Interviewer: A cysteine lies on a strand in the middle of this site on steroid delta-isomerase from Actinomycetota.

The target is: MADDVVVEDPIGKSVTNPDGTGVKGKDGVASFYDTNIAANRLTITCEETFPSSSENEIAHILVLRSEFEGGFTSEVRGVFTYRVNDDGLITNMRGYWNLEMMNFGKKE

The starting minibinder, 75 residues long, is: LNKYQALIRAFLMSQLELVKYVPGGTLKMENGLLITVYENGIATITITDLDTGEEEIYVVDKDDLEDTVDEVFFN

Predicted complex (target, then binder):
Amino acid sequence: MADDVVVEDPIGKSVTNPDGTGVKGKDGVASFYDTNIAANRLTITCEETFPSSSENEIAHILVLRSEFEGGFTSEVRGVFTYRVNDDGLITNMRGYWNLEMMNFGKKE
Amino acid sequence: LNKYQALIRAFLMSQLELVKYVPGGTLKMENGLLITVYENGIATITITDLDTGEEEIYVVDKDDLEDTVDEVFFN
């Protein structure tokens, strides 16, 4: 990711970003991963890819599945948009999902 | 690489960074690419031919994952 990257996962105010301004910079993204992702088993499935007329923007339909301690699970399906700079580094990522779309379960 | 492939590569490399962060992280792409990173630091790259169902499996150290994906998938 670029040094000046902005990650909005999801877009807007959320449990992980209460003020809705997103996670900024490579170090901010690393802290976000450490806090919210690193303790969980994560499966990312890309279901579909949508290019654009821009050379620098693309979208994917992703399903994010997490397994927490105790076998509890979460799953969300959303649209995730990516902007890329001329060096091939992501400068912006925006996740179109919310907590109401999330499915919770327990692994057997 | 054409412009489309460059965007796919940028996405894929960012997701590899993420799945390497977690124990047992998995990335599954619709194009037949499956990557699993295990807790012992080994990763598997499975490439499935969508027409035949045949699989090629590469077993690498997770630190070599990006370079290996470049070589066998984008080359």
């Amino acid at each position: 990711m670029a040094d000046d990257v902005v990650v909005e996962d999801p877009i807007g105010k959320s449990v992980t970003n209460p003020d809705g301004t997103g996670v900024k910079g490579k170090d901010g993204v690393a802290s976000f991963y450490d806090t919210n992702i690193a303790a969980n088993r994560l499966t990312i499935t890309c279901e579909e890819t949508f290019p654009s007329s821009s050379e620098n923007e693309i979208a994917h339909i992703l399903v994010l599945r997490s397994e927490f301690e105790g076998g509890f699970t979460s799953e969300v399906r959303g649209v995730f948009t990516y902007r890329v700079n001329d060096d091939g580094l992501i400068t912006n990522m925006r996740g179109y999902w919310n907590l109401e779309m999330m499915n919770f379960g327990k692994k057997e | 690489l054409n412009k489309y492939q460059a965007l796919i590569r940028a996405f894929l490399m960012s997701q590899l960074e993420l799945v390497k962060y977690v124990p047992g992280g998995t990335l599954k792409m619709e194009n037949g690419l499956l990557i699993t990173v295990y807790e012992n630091g080994i990763a598997t790259i499975t490439i499935t031919d969508l027409d035949t169902g045949e699989e090629e499996i590469y077993v690498v150290d997770k630190d070599d994952l990006e370079d290996t994906v470049d070589e066998v998938f984008f080359n």

How do they meet?

Designer: The binder's first strand pairs with the target strand carrying that cysteine, Cys46, while its first helix covers a largely hydrophobic surface alongside. These complexes are computer models, and every binding outcome is predicted from them rather than measured.

Interviewer: Each mutant is compared with its parent, the best design so far. What does E30H do?

Designer: The predicted effect is positive, making this the new parent. Histidine keeps the backbone hydrogen bond to target Cys46 and the contacts with Glu47 and Glu48, and adds packing against Cys46 and Thr49. Removing a negative charge beside two glutamates may help.

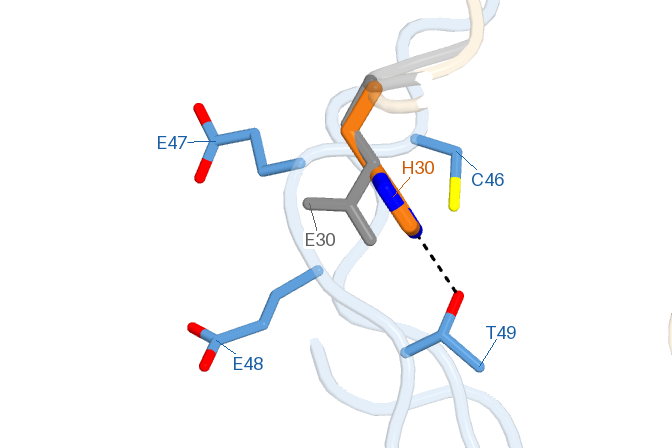
E30H beside target Cys46, Glu47, Glu48 and Thr49, with the old side chain gray, the new one orange and target residues blue. Only one of the repeated predictions is pictured each time, with dashes for its possible hydrogen bonds; the discussion ignores those that don't recur across predictions.

Interviewer: And A10G+F11Y?

Designer: It is predicted to be strongly deleterious, with no reliable placement of the binder. In the parent, Ala10 touches target Val84, and Phe11 nestles among target Cys46, His60, Leu62 and Tyr82. Glycine may loosen the helix, or the added hydroxyl may be hard to bury.

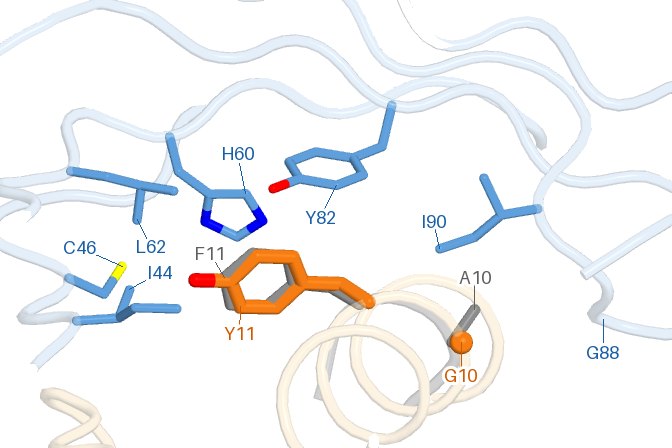
A10G+F11Y near target Cys46, His60, Leu62 and Tyr82.

Interviewer: What about T26Y?

Designer: The predicted effect is sharply negative. Binder Thr26 makes backbone hydrogen bonds with target Leu42 and Ile44 and rests against Thr43, whereas the mutant's position is uncertain. A bulky ring may disturb that strand pairing.

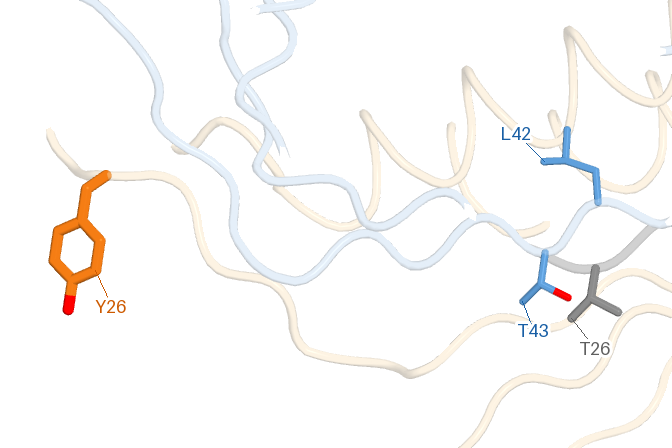
T26Y laid onto the parent's pose, beside target Leu42 and Thr43.

Interviewer: How does Y38D fare?

Designer: It is predicted to be neutral, so the parent stays. Neither side chain at this position on the binder's second strand keeps consistent contact with the target.

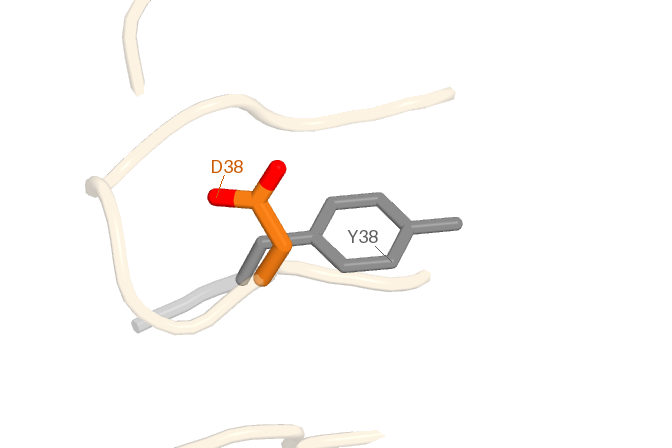
Y38D, with no target residue close enough to draw.

Interviewer: And L18I+M29W?

Designer: That pair has a large negative predicted effect. On the helix, isoleucine keeps leucine's contacts with target Tyr33 and Ile44 but loses Ile37. On the strand, tryptophan touches target Cys46, as methionine does. Binder Tyr21 also loses its hold on target Asp34, and binder Glu39 its salt bridge to target Arg41. Either substitution could be responsible.

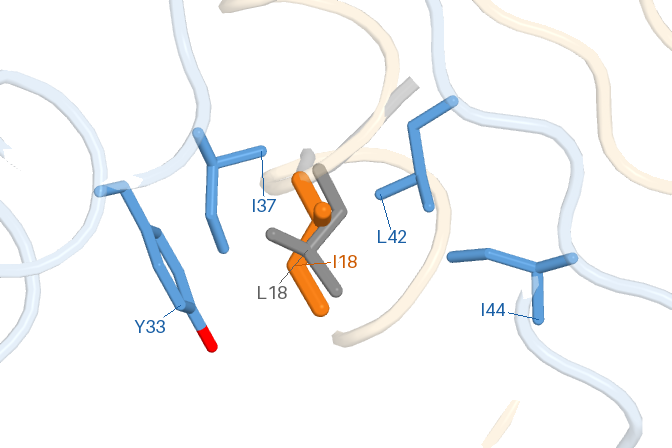
L18I among target Tyr33, Ile37, Leu42 and Ile44.

Interviewer: What happens with F11V+K28A?

Designer: It is predicted to be deleterious. Valine still reaches target His60 and Tyr82, but no longer Cys46 or Leu62. Alanine preserves lysine's backbone bonds and its contact with target Thr45. That points toward an underfilled pocket, though the substitutions aren't separated.

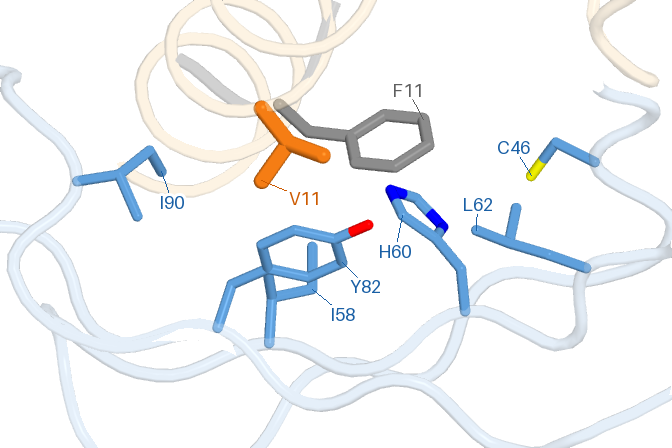
F11V facing target Cys46, His60, Leu62 and Tyr82.

Interviewer: And Q15I+P23G?

Designer: This mutant is predicted to be beneficial, and both substitutions carry forward. Isoleucine packs against target Ile44, which glutamine only grazes. Glycine makes no lasting contact but may let the loop resettle: binder Val22 gains target Ala39, Asn40 and Arg41 while leaving Ile37. Some other packing is lost, and neither substitution can take sole credit.

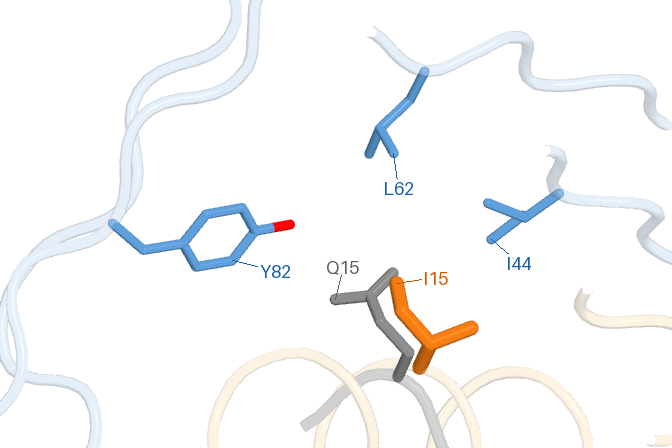
Q15I near target Ile44, Leu62 and Tyr82.

Interviewer: How about L18K+T26N?

Designer: The predicted effect is negative. Binder Leu18 touches target Tyr33, Ile37 and Leu42, while lysine retains only Tyr33. Asparagine keeps the strand pairing and adds a hydrogen bond to target Thr43, so a charge on the hydrophobic patch seems the likelier cost.

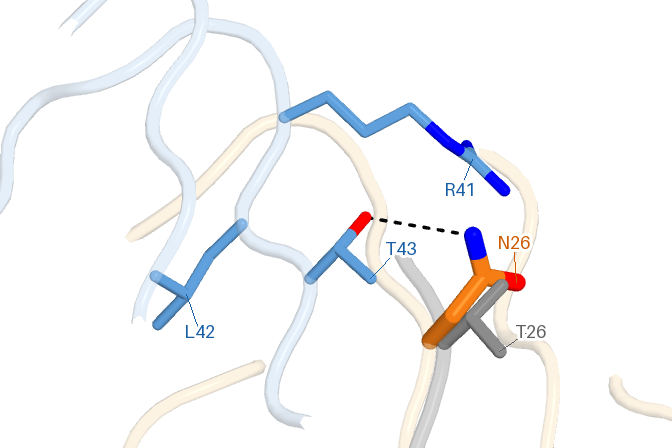
T26N beside target Arg41, Leu42 and Thr43.

Interviewer: What does A10V+F11R do?

Designer: It is predicted to be highly deleterious, and no dependable complex emerges. Arginine would put a charge into phenylalanine's largely nonpolar pocket, while valine suits a helix less well than alanine and might crowd target Val84.

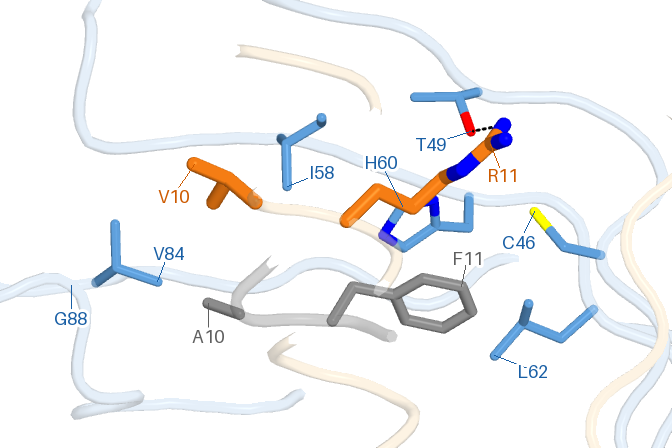
A10V+F11R near target Cys46, His60, Leu62 and Val84.

Interviewer: And V22Q+V37S?

Designer: The predicted effect is strongly negative, leaving the binding geometry unresolved. The parent's Val22 lies against target residues Ala39 through Leu42, and its Val37 just brushes target Arg41. Polar replacements might spoil the loop's packing or weaken the binder's second strand.

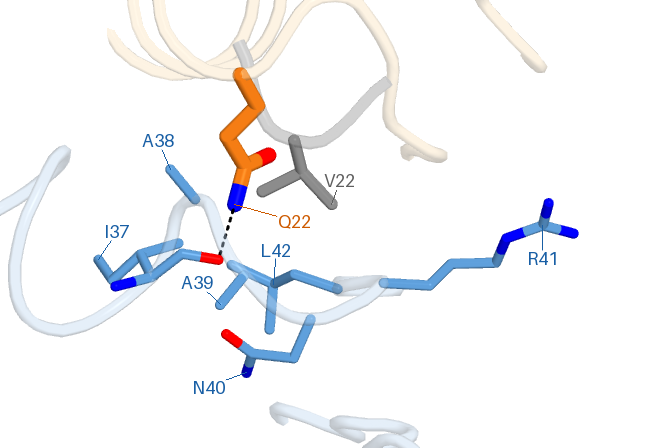
V22Q alongside target residues Ile37 through Leu42.

Interviewer: What about S14K?

Designer: Essentially no change is predicted, and it isn't kept. Serine, on the helix, skims target Tyr82 and Ile90. Lysine reaches target Met1 and packs against Ile90, but extra contact need not bring a gain.

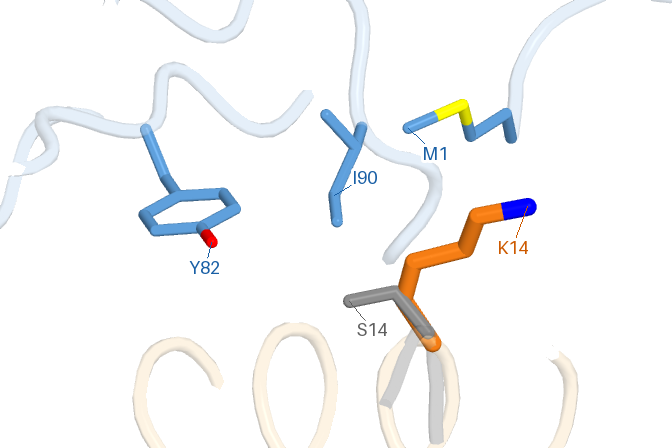
S14K near target Met1, Tyr82 and Ile90.

Interviewer: How does L27Y compare?

Designer: It is predicted to be deleterious. Tyrosine keeps leucine's contact with target Ile44 and adds Cys46. Binder Thr26 gains a hydrogen bond to target Arg41, but binder Lys28 loses contact with target Thr45. The ring may strain the paired strands, though the contacts don't clearly explain the result.

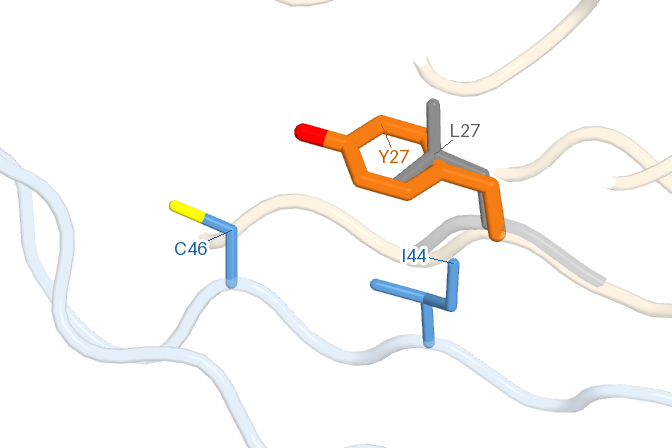
L27Y beside target Ile44 and Cys46.

Interviewer: And I15Q+G25F?

Designer: The predicted effect is positive, and this becomes the parent. Restoring glutamine gives up packing against target Ile44, but phenylalanine now covers both Leu42 and Ile44 from the binder's strand, where glycine offers almost nothing. Binder Gly23 gains backbone bonds to target Ala39 and Asn40, although binder Tyr21 loses its hydrogen bond to target Asp34. The new ring plausibly drives the gain, but it isn't tested alone.

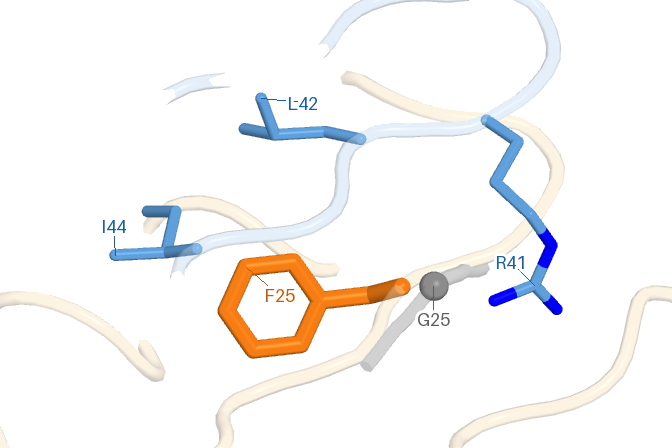
G25F near target Arg41, Leu42 and Ile44.

Interviewer: What does T26Y do in this parent?

Designer: Again it is predicted to be severely deleterious, with no trustworthy pose. Threonine here pairs with the target strand, touches its Thr43 and hydrogen-bonds to its Arg41. Since asparagine preserves the pairing in an earlier mutant, tyrosine's size is a reasonable suspect.

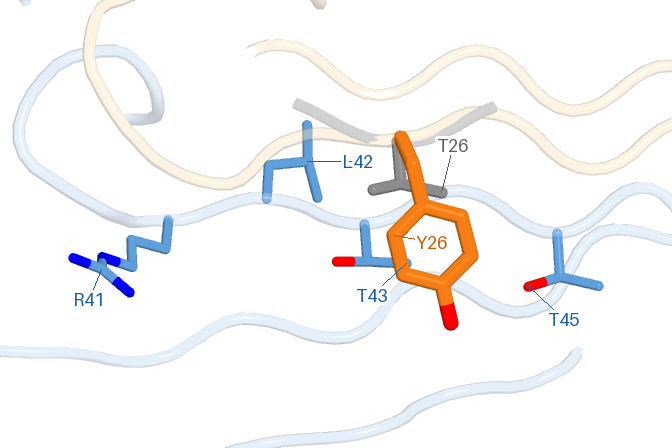
T26Y beside target Arg41, Leu42, Thr43 and Thr45.

Interviewer: And K3R+K28E?

Designer: The pair is predicted to be neutral, so the parent stands. Early in the helix, arginine trades lysine's salt bridge with target Glu55 for hydrogen bonds to that residue's backbone and to target Asn56. Glutamate keeps the backbone bonds to target Ile44 and Cys46, which may explain why reversing the charge is tolerated.

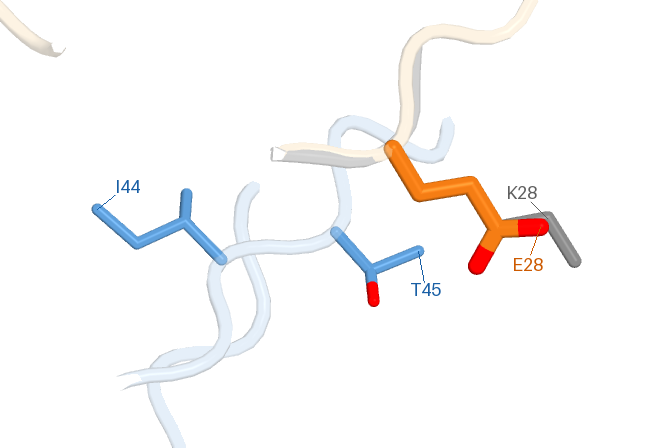
K28E next to target Ile44 and Thr45.

Interviewer: What about F11M+Q15W?

Designer: Its predicted effect is negative. Methionine loses target Leu62 but gains Ile58 and Ile90. Tryptophan, unlike glutamine, packs broadly across the pocket and hydrogen-bonds to target Tyr82. However, binder Tyr4 leaves target Ile58 and binder Met29 leaves target Cys46, suggesting that the new arrangement displaces its neighbors.

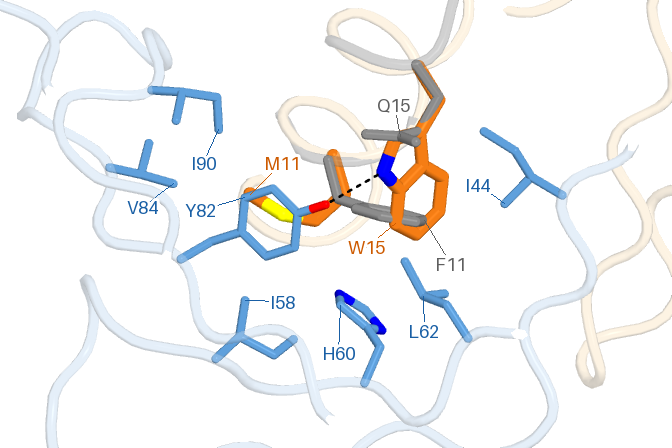
F11M+Q15W among target Ile44, Ile58, His60, Leu62 and Tyr82.

Interviewer: How does Y21N fare?

Designer: It is predicted to be deleterious. Tyrosine at the helix's end lies against target Tyr33 and Asp34, while asparagine scarcely reaches the surface. Binder Leu18 and Val22 also lose target Leu42, and a new salt bridge from binder Glu17 to target Lys26 apparently doesn't compensate.

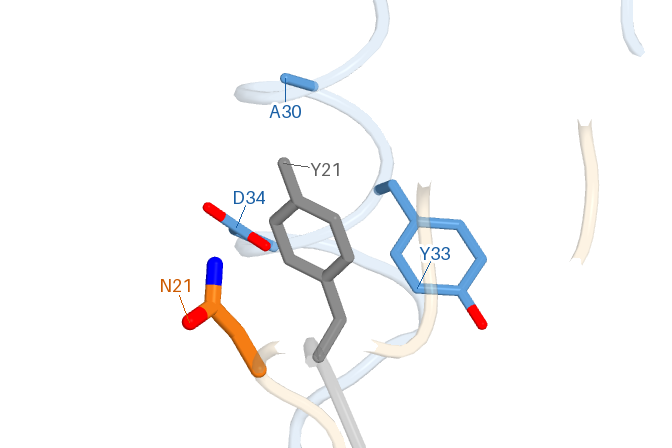
Y21N near target Ala30, Tyr33 and Asp34.

Interviewer: And H30E?

Designer: This reversal is predicted to be neutral, and histidine stays. Glutamate loses contact with target Cys46 and Glu47 but keeps Glu48 and the hydrogen bonds to Thr49. Histidine's earlier advantage may depend on the surrounding design; the contacts don't say why.

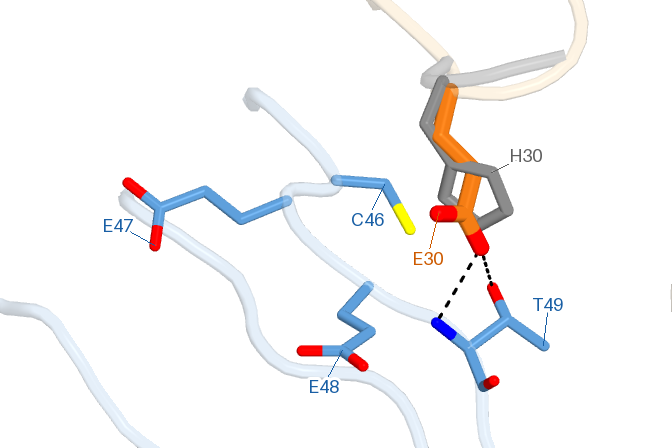
H30E beside target Cys46, Glu47, Glu48 and Thr49.

Interviewer: Which design ranks highest overall?

Designer: The one carrying P23G+G25F+E30H. Its predicted effect relative to the start is strongly positive, and its interface is modeled with confidence.

Its sequence is: LNKYQALIRAFLMSQLELVKYVGGFTLKMHNGLLITVYENGIATITITDLDTGEEEIYVVDKDDLEDTVDEVFFN

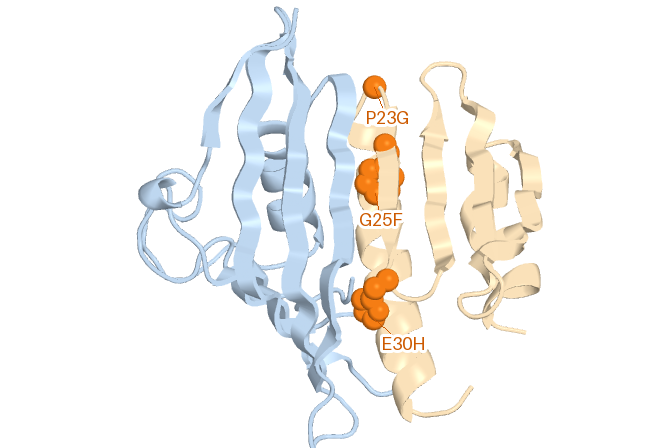
The whole final complex, with the target pale blue, the binder pale orange and side chains that differ from the start as orange spheres.

Interviewer: So what does this target want from a binder?

Designer: The predictions favor backbone pairing along target residues Ala39 to Cys46, flanked by hydrophobic packing. On the binder's helix, that means phenylalanine at 11 for the pocket of target His60, Leu62 and Tyr82, with leucine at 18 and tyrosine at 21 against target Tyr33. Through the binder's loop and strand, they favor valine at 22, glycine at 23, phenylalanine at 25 over target Leu42 and Ile44, compact threonine at 26 and leucine at 27. Several of these preferences rest on paired substitutions. Histidine at 30 helps in one setting, while binder positions 14, 28 and 38 look permissive.

The models argue against tyrosine at 26 or 27 and against shrinking 21 to asparagine. With less certainty about individual causes, they also disfavor a smaller or more polar side chain at 11, a charge at 18 and a polar residue at 22.